# Design review: an antibody Fv against a bacterial DUF4351 protein

The starting design is an antibody Fv that lies along a helical stretch of a bacterial DUF4351 domain-containing protein. All structures and outcomes here are computed predictions, and none has been tested experimentally.

Target sequence: MNMERAAMRGRLAEAQDQRAKLTLKGEGLCTAIRQGLNTALTPFSEMEIPQVAQQTDELVMTWAEVAKIDGDIARLERELK

Starting design: VH: QVQLVQSGAEVKKPGASVKVSCKGSGYEFTKDQIHWVRQAPGQRLEWIGEIAGENGETKYNQKFKGRVTLTVDISASTAYMELSSLRSEDTAVYYCARSYGKYSHLVGLLIWGQGTLVTVSS VL: DVVMTQSPLSLPVTPGEPASISCRSSQSLLFSKFYSALNWYLQKPGQSPQLLIYGASKRDSGVPDRFSGSGSGTDFTLKISRVEAEDVGVYYCMQSLHFPLTFGQGTKVEIK

The two are predicted to dock like this:
Amino acid sequence: MNMERAAMRGRLAEAQDQRAKLTLKGEGLCTAIRQGLNTALTPFSEMEIPQVAQQTDELVMTWAEVAKIDGDIARLERELK
Amino acid sequence: QVQLVQSGAEVKKPGASVKVSCKGSGYEFTKDQIHWVRQAPGQRLEWIGEIAGENGETKYNQKFKGRVTLTVDISASTAYMELSSLRSEDTAVYYCARSYGKYSHLVGLLIWGQGTLVTVSS
Amino acid sequence: DVVMTQSPLSLPVTPGEPASISCRSSQSLLFSKFYSALNWYLQKPGQSPQLLIYGASKRDSGVPDRFSGSGSGTDFTLKISRVEAEDVGVYYCMQSLHFPLTFGQGTKVEIK
């Protein structure tokens, strides 16, 4: 096995692991945001909108990291073929 | 490992058209956005437009609207940029670049082709 | 169109010394409170541009940690803590929040 290719496979595995962790975080943020926006449970004027806004800001950053990692994975997979 | 390969240099007269190809390789071309960027001598990089590999949906820089056409051939993993009614000001190196996913331009243009010099002269 | 303004446009440096490049946007690049859609590219002599920084401050994979980005909203900075010979080329900032995507004028970094 080429040592360069072995290193690339290691980076791919790390990227896939990080993607999985960030995906779980993003799904958790989505769930929390949905619950915070539930008009069946909370009148609009009483919603924790500042908290939802902060969660949305964190969700965007999490999404951006997953989008970047998806590009990194695609780049590594092409190099390894 | 070449990830984006562009067609060779072109010399054109004013009024002609040029079509530059950008061949990708690897995983799911259909999830990519293919961007086109040019650089005239001594000038800044200039974004021309993008095309979605998935459905051929395009966005164009208004500066080039009516003169540029972006297309994809999914089966060949190849994107094309055609620029018509060429002027001397269109002399530039034309690059293709990929971002991975529908909104992925927000995290950058990750892979660039080698560039294609288009020279427009009388 | 969003105007991106870089300074300086020419930056001669001595190897081993720091370099700093400024980029200003005519409109806010905040996609969210924590994410500005500002990227930095390096175009080495005779090469295509390559991504260095995304999200104003995050390094692309494989980019050395001597490169750092900072800033938010409209004012951004790229720093090279110790310039090496392979760092010569033209550095561009690019905004990716608003269509059309737009680049700065470029900053040519060269060894003096």

Numbering is sequential along each chain, and binder residues are marked heavy or light.

Light CDR1 covers one end of the site, from target Asp57 to Ala64. Heavy CDR3 spans the middle and far end, from target Trp63 to Arg78. Alongside, light Lys58 forms a salt bridge with target Glu65, while light Asp60 pairs with target Lys68 and Arg75. Each mutant is built on and compared with the template, meaning the best design so far.

## 1. Heavy Gly26Gln + heavy Tyr100Asp + light Lys58Asn

Together these swaps are predicted to impair binding, and the mutant has no reliable pose. In the template, heavy Tyr100 rests on target Gly71, Ala74 and Arg78, light Lys58 pairs with target Glu65, and heavy Gly26 grazes target Arg78. Losing the ring or the charge pair could matter, but their effects cannot be separated.

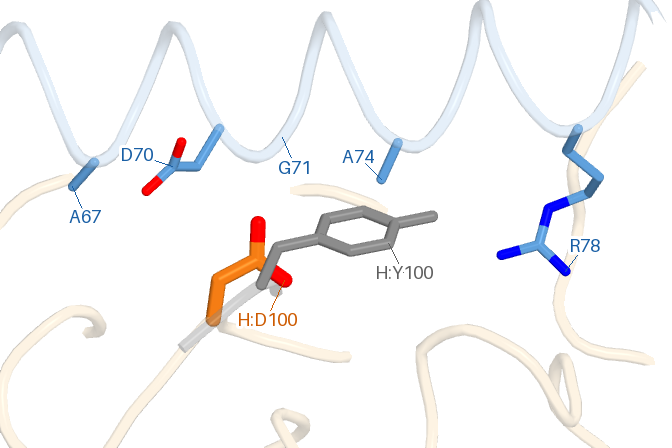
Heavy Tyr100Asp, with the old side chain gray, the new one orange, and target residues including Gly71, Ala74 and Arg78 blue. Only one of the repeated predictions is pictured each time, with dashes for its possible hydrogen bonds; the description keeps to bonds found in a majority of the models.

## 2. Light Phe31Leu

This CDR1 swap is predicted to be helpful, and the mutant becomes the template. Both side chains pack against target Val60, and heavy Tyr100 gains a contact with target Asp70. Leucine may fit the small hydrophobic valine better than a flat ring does.

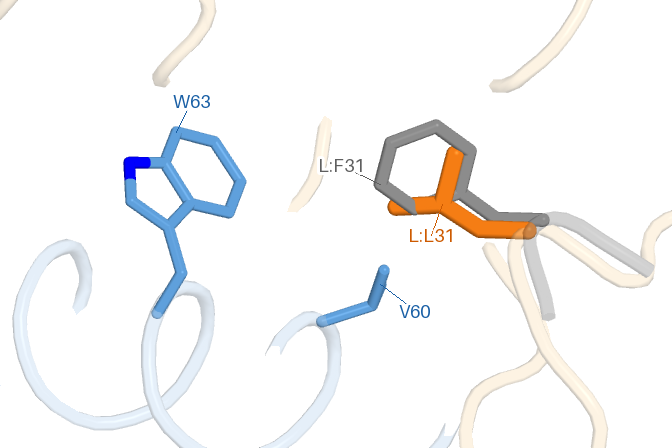
Light Phe31Leu with target Val60 and Trp63.

## 3. Light Ser32Asn

Asparagine here is predicted to be very damaging. The template's serine sits against target Asp57 and Val60 and hydrogen-bonds to the Asp57 backbone, whereas the mutant cannot be placed with confidence. The larger amide may not fit so close to the helix.

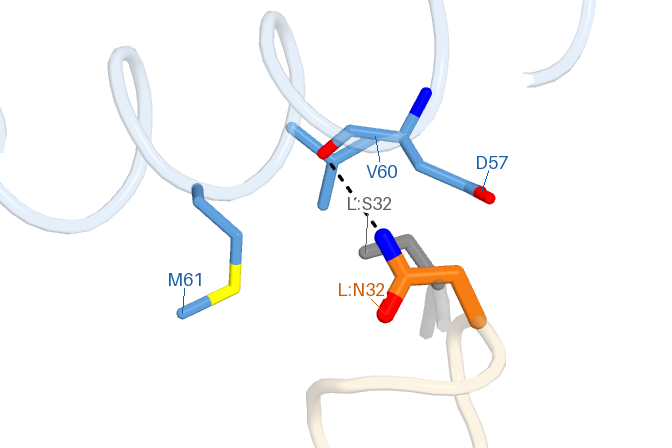
Light Ser32Asn with target Asp57, Val60 and Met61.

## 4. Light Tyr35Ile

This mutant scores far below the template. Light Tyr35, in CDR1, lies against target Ala64, and with isoleucine the docking becomes uncertain. A shorter, branched side chain probably cannot cover the shallow surface around an alanine as the ring does.

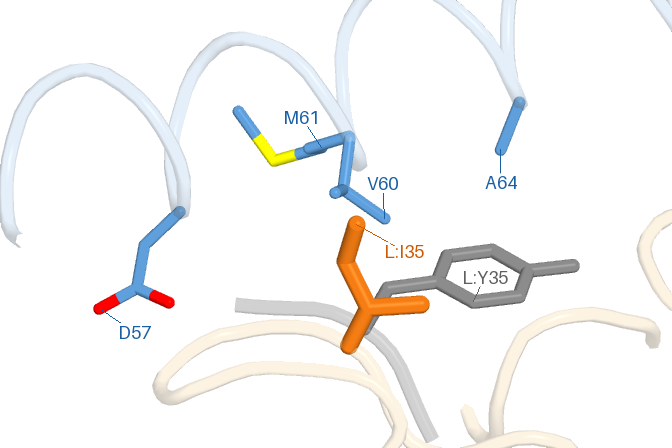
Light Tyr35Ile laid onto the template's pose, near target Val60, Met61 and Ala64.

## 5. Light Asp60Leu

The swap is predicted to diminish binding sharply. This CDR2 aspartate forms salt bridges with target Lys68 and Arg75, which leucine cannot make, and no dependable pose emerges. Those attractions appear to outweigh any repulsion from nearby target Asp72.

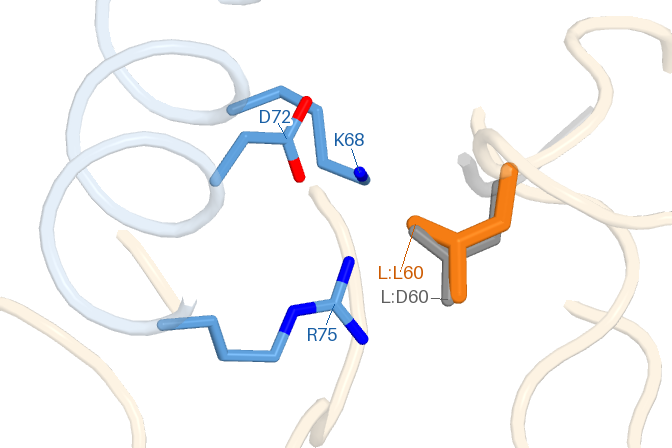
Light Asp60Leu overlaid on the template's pose, with target Lys68, Asp72 and Arg75.

## 6. Heavy Tyr27His + light Leu31Tyr + light Ser32Met

This combination is predicted to be very harmful, and its placement is unresolved. It alters heavy Tyr27, which leans on target Arg78, and enlarges both light residues beside target Val60. Methionine also lacks the serine hydroxyl that suits a hydrogen bond. Crowding is plausible, though no single swap can be blamed.

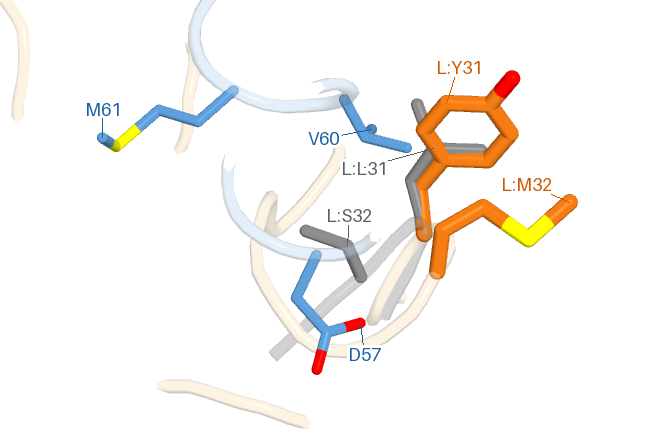
Light Leu31Tyr + light Ser32Met laid onto the template's pose, with target Asp57, Val60 and Met61.

## 7. Heavy Leu110Asp

This CDR3 swap is predicted to improve binding and is carried forward. Leucine's packing against target Lys68 and Gly71 goes, the aspartate sits near like-charged target Asp72, and light Asp60 loses its bridge to target Arg75. These local changes do not explain the gain. It may come from new hydrogen bonds elsewhere: heavy Thr30 to target Arg78, and heavy Arg98 to the backbone of target Gly71.

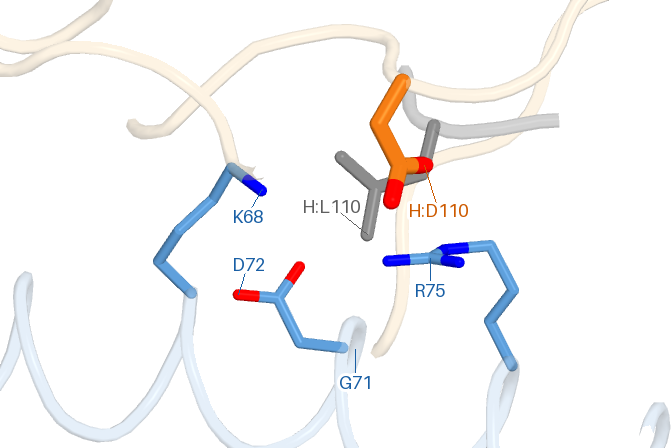
Heavy Leu110Asp with target Lys68, Gly71, Asp72 and Arg75.

## 8. Heavy Glu28Asp

The shorter acid in heavy CDR1 scores below the template. Heavy Glu28 hydrogen-bonds through its backbone to target Arg78, but aspartate only brushes that arginine, and heavy Thr30 loses its bond to it too. Since charge is unchanged, a shift in loop shape is a likely cause.

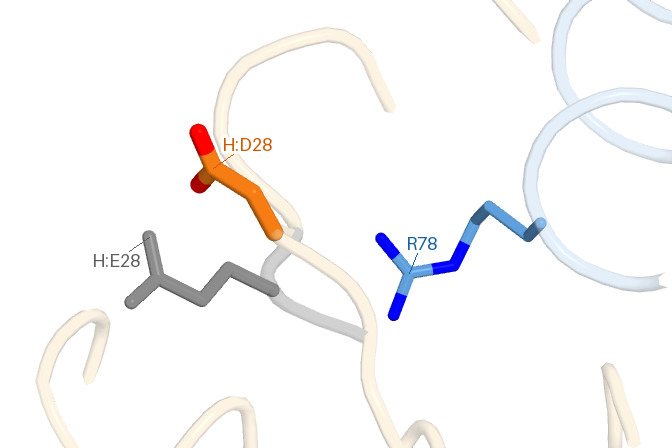
Heavy Glu28Asp with target Arg78.

## 9. Heavy Glu28Thr + light Phe34Ser + light Phe99Tyr

The set is predicted to be advantageous, and all three swaps enter the template. Heavy Thr28 keeps the backbone bond to target Arg78. Light Ser34 trades phenylalanine's packing on target Asp57 and Glu58 for backbone and side-chain hydrogen bonds to Asp57, while still touching target Met61. Light position 99, in CDR3, has no consistent contact either way.

Elsewhere, heavy Gln3 bonds to the backbone of target Arg75, light Tyr35 reaches target Val60, and light Ser32 moves its bond from the backbone of target Asp57 to the side chain. Light Lys33 stops packing on that aspartate, and light Lys58 loses its bridge to target Glu65. Hydroxyls suit a carboxylate and may explain the gain, but no swap is isolated.

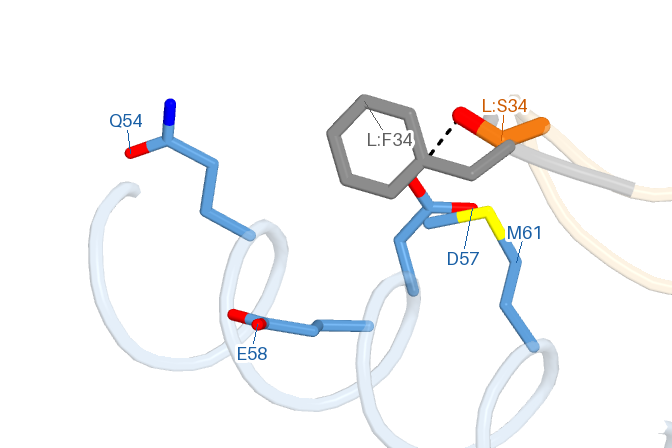
Light Phe34Ser with target Gln54, Asp57, Glu58 and Met61.

## 10. Heavy Thr30Tyr + light Ser34Tyr + light Ser61Asn

These swaps are predicted to impair binding severely. Light Tyr34 packs broadly and bonds to target Gln54, but gives up serine's bonds to target Asp57. Heavy positions 28 and 30 lose their bonds to target Arg78, and heavy Asp110 loses the salt bridge it makes with target Lys68 in the current template. Light position 61 stays peripheral. Wider packing and a restored bridge from light Lys58 to target Glu65 apparently cannot offset the losses.

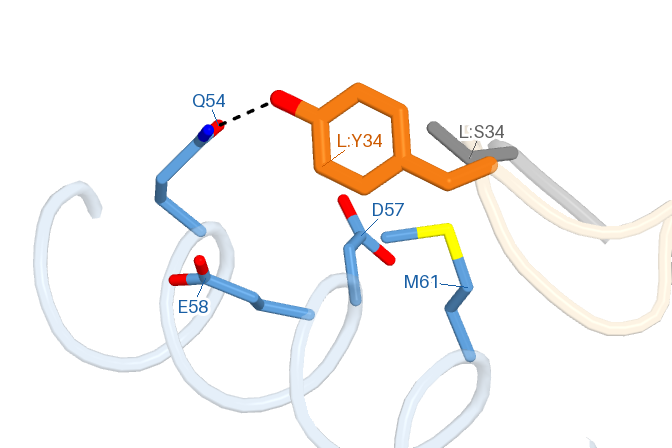
Light Ser34Tyr with target Gln54, Asp57, Glu58 and Met61.

## 11. Heavy Phe29Leu + heavy Thr30Ser + light Lys58Asn

This mutant is predicted to diminish binding. Target Arg78 loses both a hydrogen bond from heavy Thr30 and a glancing contact from heavy Phe29. Light position 58 has no stable contact before or after, which points tentatively to the heavy CDR1 swaps.

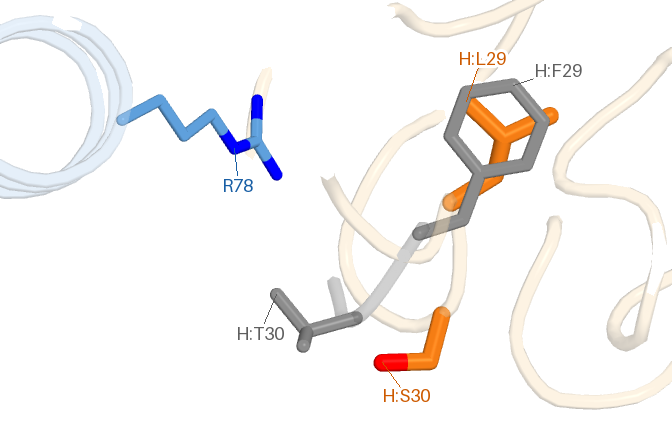
Heavy Phe29Leu + heavy Thr30Ser with target Arg78.

## 12. Light Tyr35Lys

Lysine is predicted to be very harmful here, leaving no trustworthy pose. The tyrosine covers target Val60 and Ala64, a nonpolar patch poorly suited to a charge. Taken with the isoleucine result, this suggests that the ring's broad shape matters.

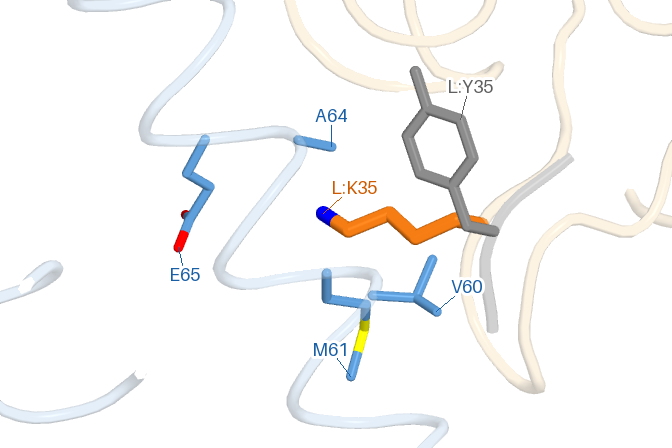
Light Tyr35Lys superposed on the template's pose, near target Val60, Ala64 and Glu65.

## 13. Heavy Asp110Asn

The neutral amide scores far below the template. Aspartate forms a salt bridge with target Lys68, while asparagine makes only faint contact with target Lys68 and Asp72. The side chains are similar in size, so charge seems decisive, consistent with aspartate also outscoring leucine.

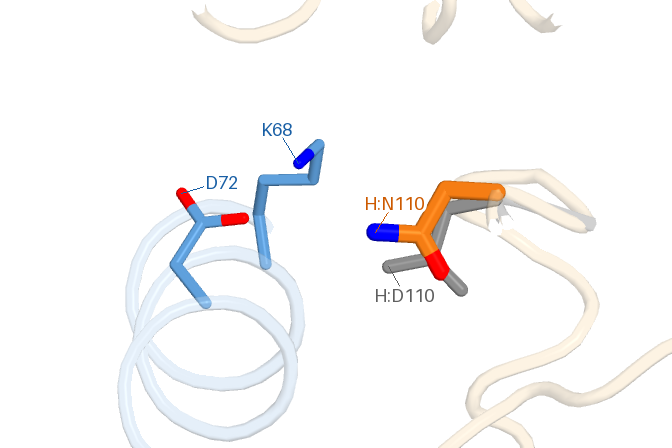
Heavy Asp110Asn with target Lys68 and Asp72.

## 14. Heavy Val107Asp

This CDR3 swap is predicted to be highly damaging. Valine nestles against target Ala64, Ala67 and Lys68. Aspartate keeps only the lysine, adding a bond to its backbone. Among other shifts, heavy Asp110 switches from target Lys68 to Arg75, and light Tyr35 leaves target Val60. Burying a charge over the alanines is probably too costly.

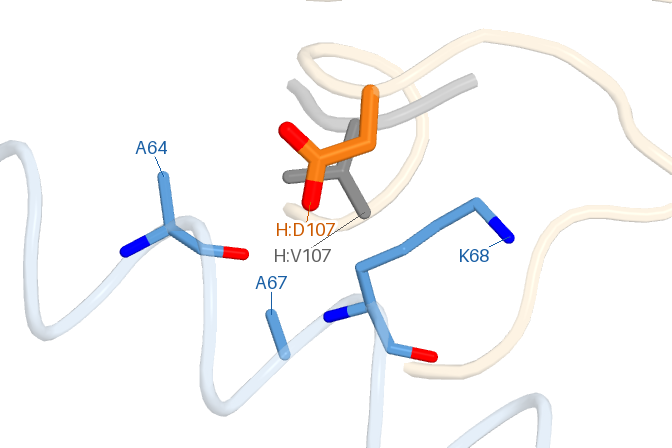
Heavy Val107Asp with target Ala64, Ala67 and Lys68.

## 15. Light Ser32Asn

On the current template, this swap is again predicted to impair binding greatly. Serine now bonds to the side chain of target Asp57 and still touches target Val60, while the mutant finds no convincing position. The preference for the smaller residue seems to survive the changes around it.

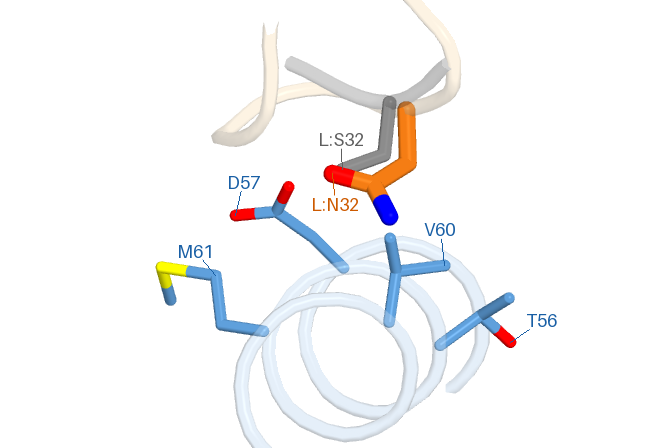
Light Ser32Asn laid onto the template's pose, with target Thr56, Asp57, Val60 and Met61.

## 16. Heavy Val107Arg + light Ser32His + light Ser61Arg

The combined mutant scores far below the template, with an uncertain pose. Bulky residues replace heavy Val107 over the target's alanines and light Ser32 beside target Asp57. Light Ser61 only skims target Asp72 and Arg75, so crowding at the other two sites is the likelier, though unproven, cause.

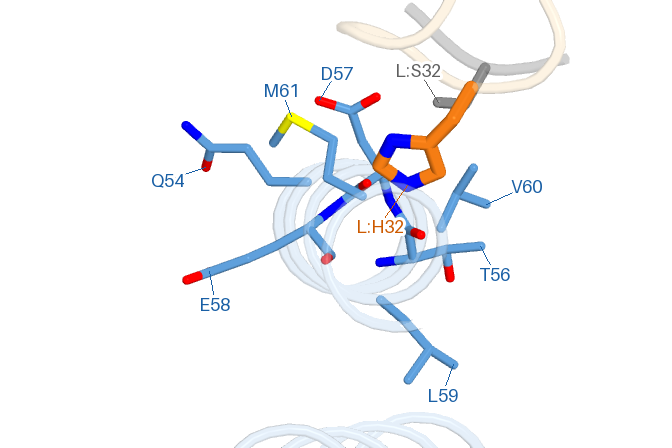
Light Ser32His overlaid on the template's pose, near target Asp57, Val60 and Met61.

## 17. Heavy Phe29Thr

Threonine here is predicted to be harmful. Neither residue does more than graze target Arg78, yet heavy Thr28 and Thr30 lose their bonds to it, and heavy Gln3 loses its bond to target Arg75. The phenylalanine may support heavy CDR1 from within.

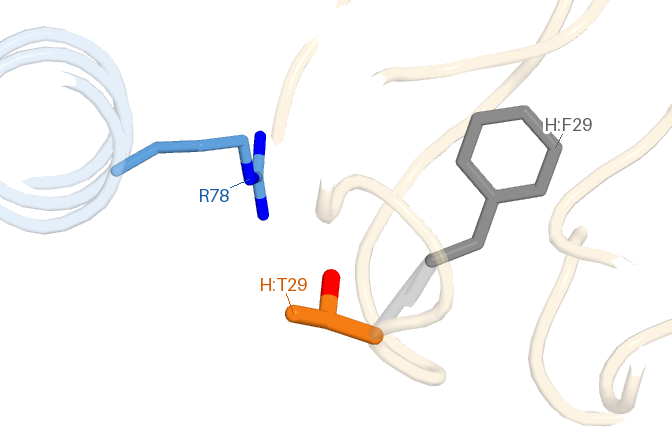
Heavy Phe29Thr with target Arg78.

## 18. Heavy Asp32Asn

This CDR1 swap is predicted to diminish binding steeply. Aspartate forms a salt bridge with target Arg78, and with asparagine the complex is no longer well defined. So small a change in shape suggests that the charge anchors this end.

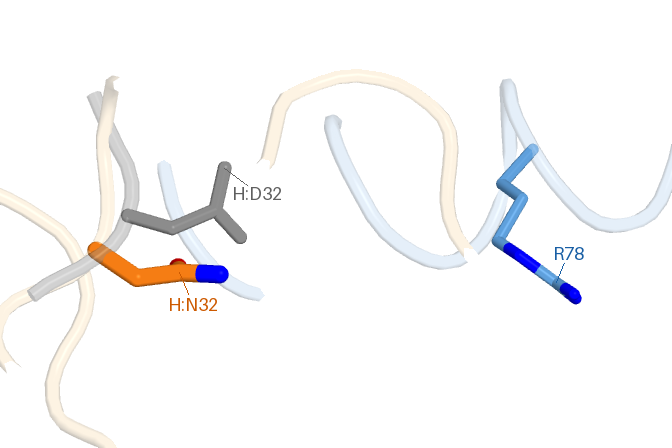
Heavy Asp32Asn with target Arg78.

## The best design and what the target favors

Mutant 9 is the best overall, scoring far above the start with a confidently predicted interface. It carries heavy Glu28Thr + heavy Leu110Asp + light Phe31Leu + light Phe34Ser + light Phe99Tyr.

Final design: VH: QVQLVQSGAEVKKPGASVKVSCKGSGYTFTKDQIHWVRQAPGQRLEWIGEIAGENGETKYNQKFKGRVTLTVDISASTAYMELSSLRSEDTAVYYCARSYGKYSHLVGLDIWGQGTLVTVSS VL: DVVMTQSPLSLPVTPGEPASISCRSSQSLLLSKSYSALNWYLQKPGQSPQLLIYGASKRDSGVPDRFSGSGSGTDFTLKISRVEAEDVGVYYCMQSLHYPLTFGQGTKVEIK

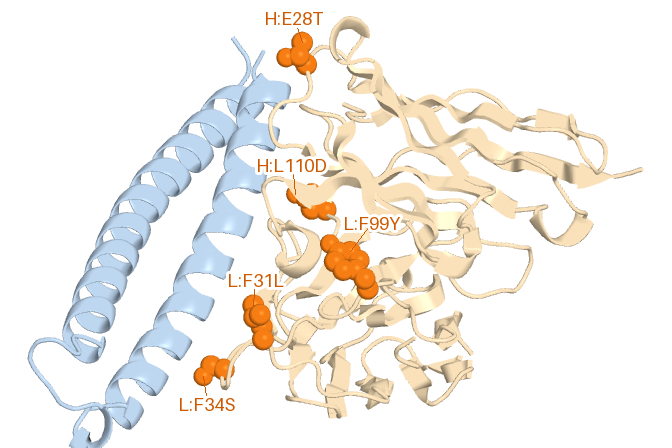
The final complex, with the target pale blue, the binder pale orange, and side chains that differ from the start as orange spheres.

Around target Asp57, the predictions favor small hydrogen-bond donors: light Ser32 and, less certainly because it never changes alone, light Ser34.

From target Val60 to Ala67, they favor nonpolar surfaces of matching shape, with leucine at light 31, tyrosine at light 35 and valine at heavy 107. Heavy Tyr103 and Leu106 cover target Trp63, but no alternatives are tested.

At the target's basic residues, they favor acids: heavy Asp110 and light Asp60 for target Lys68, and heavy Asp32 for target Arg78. Heavy Thr30 and the backbone of heavy Thr28 also hold that arginine, probably supported by heavy Phe29.

The predictions argue against enlarging light Ser32, removing the rings of light Tyr35 or heavy Phe29, placing charge over the nonpolar middle, or neutralizing any of those three aspartates.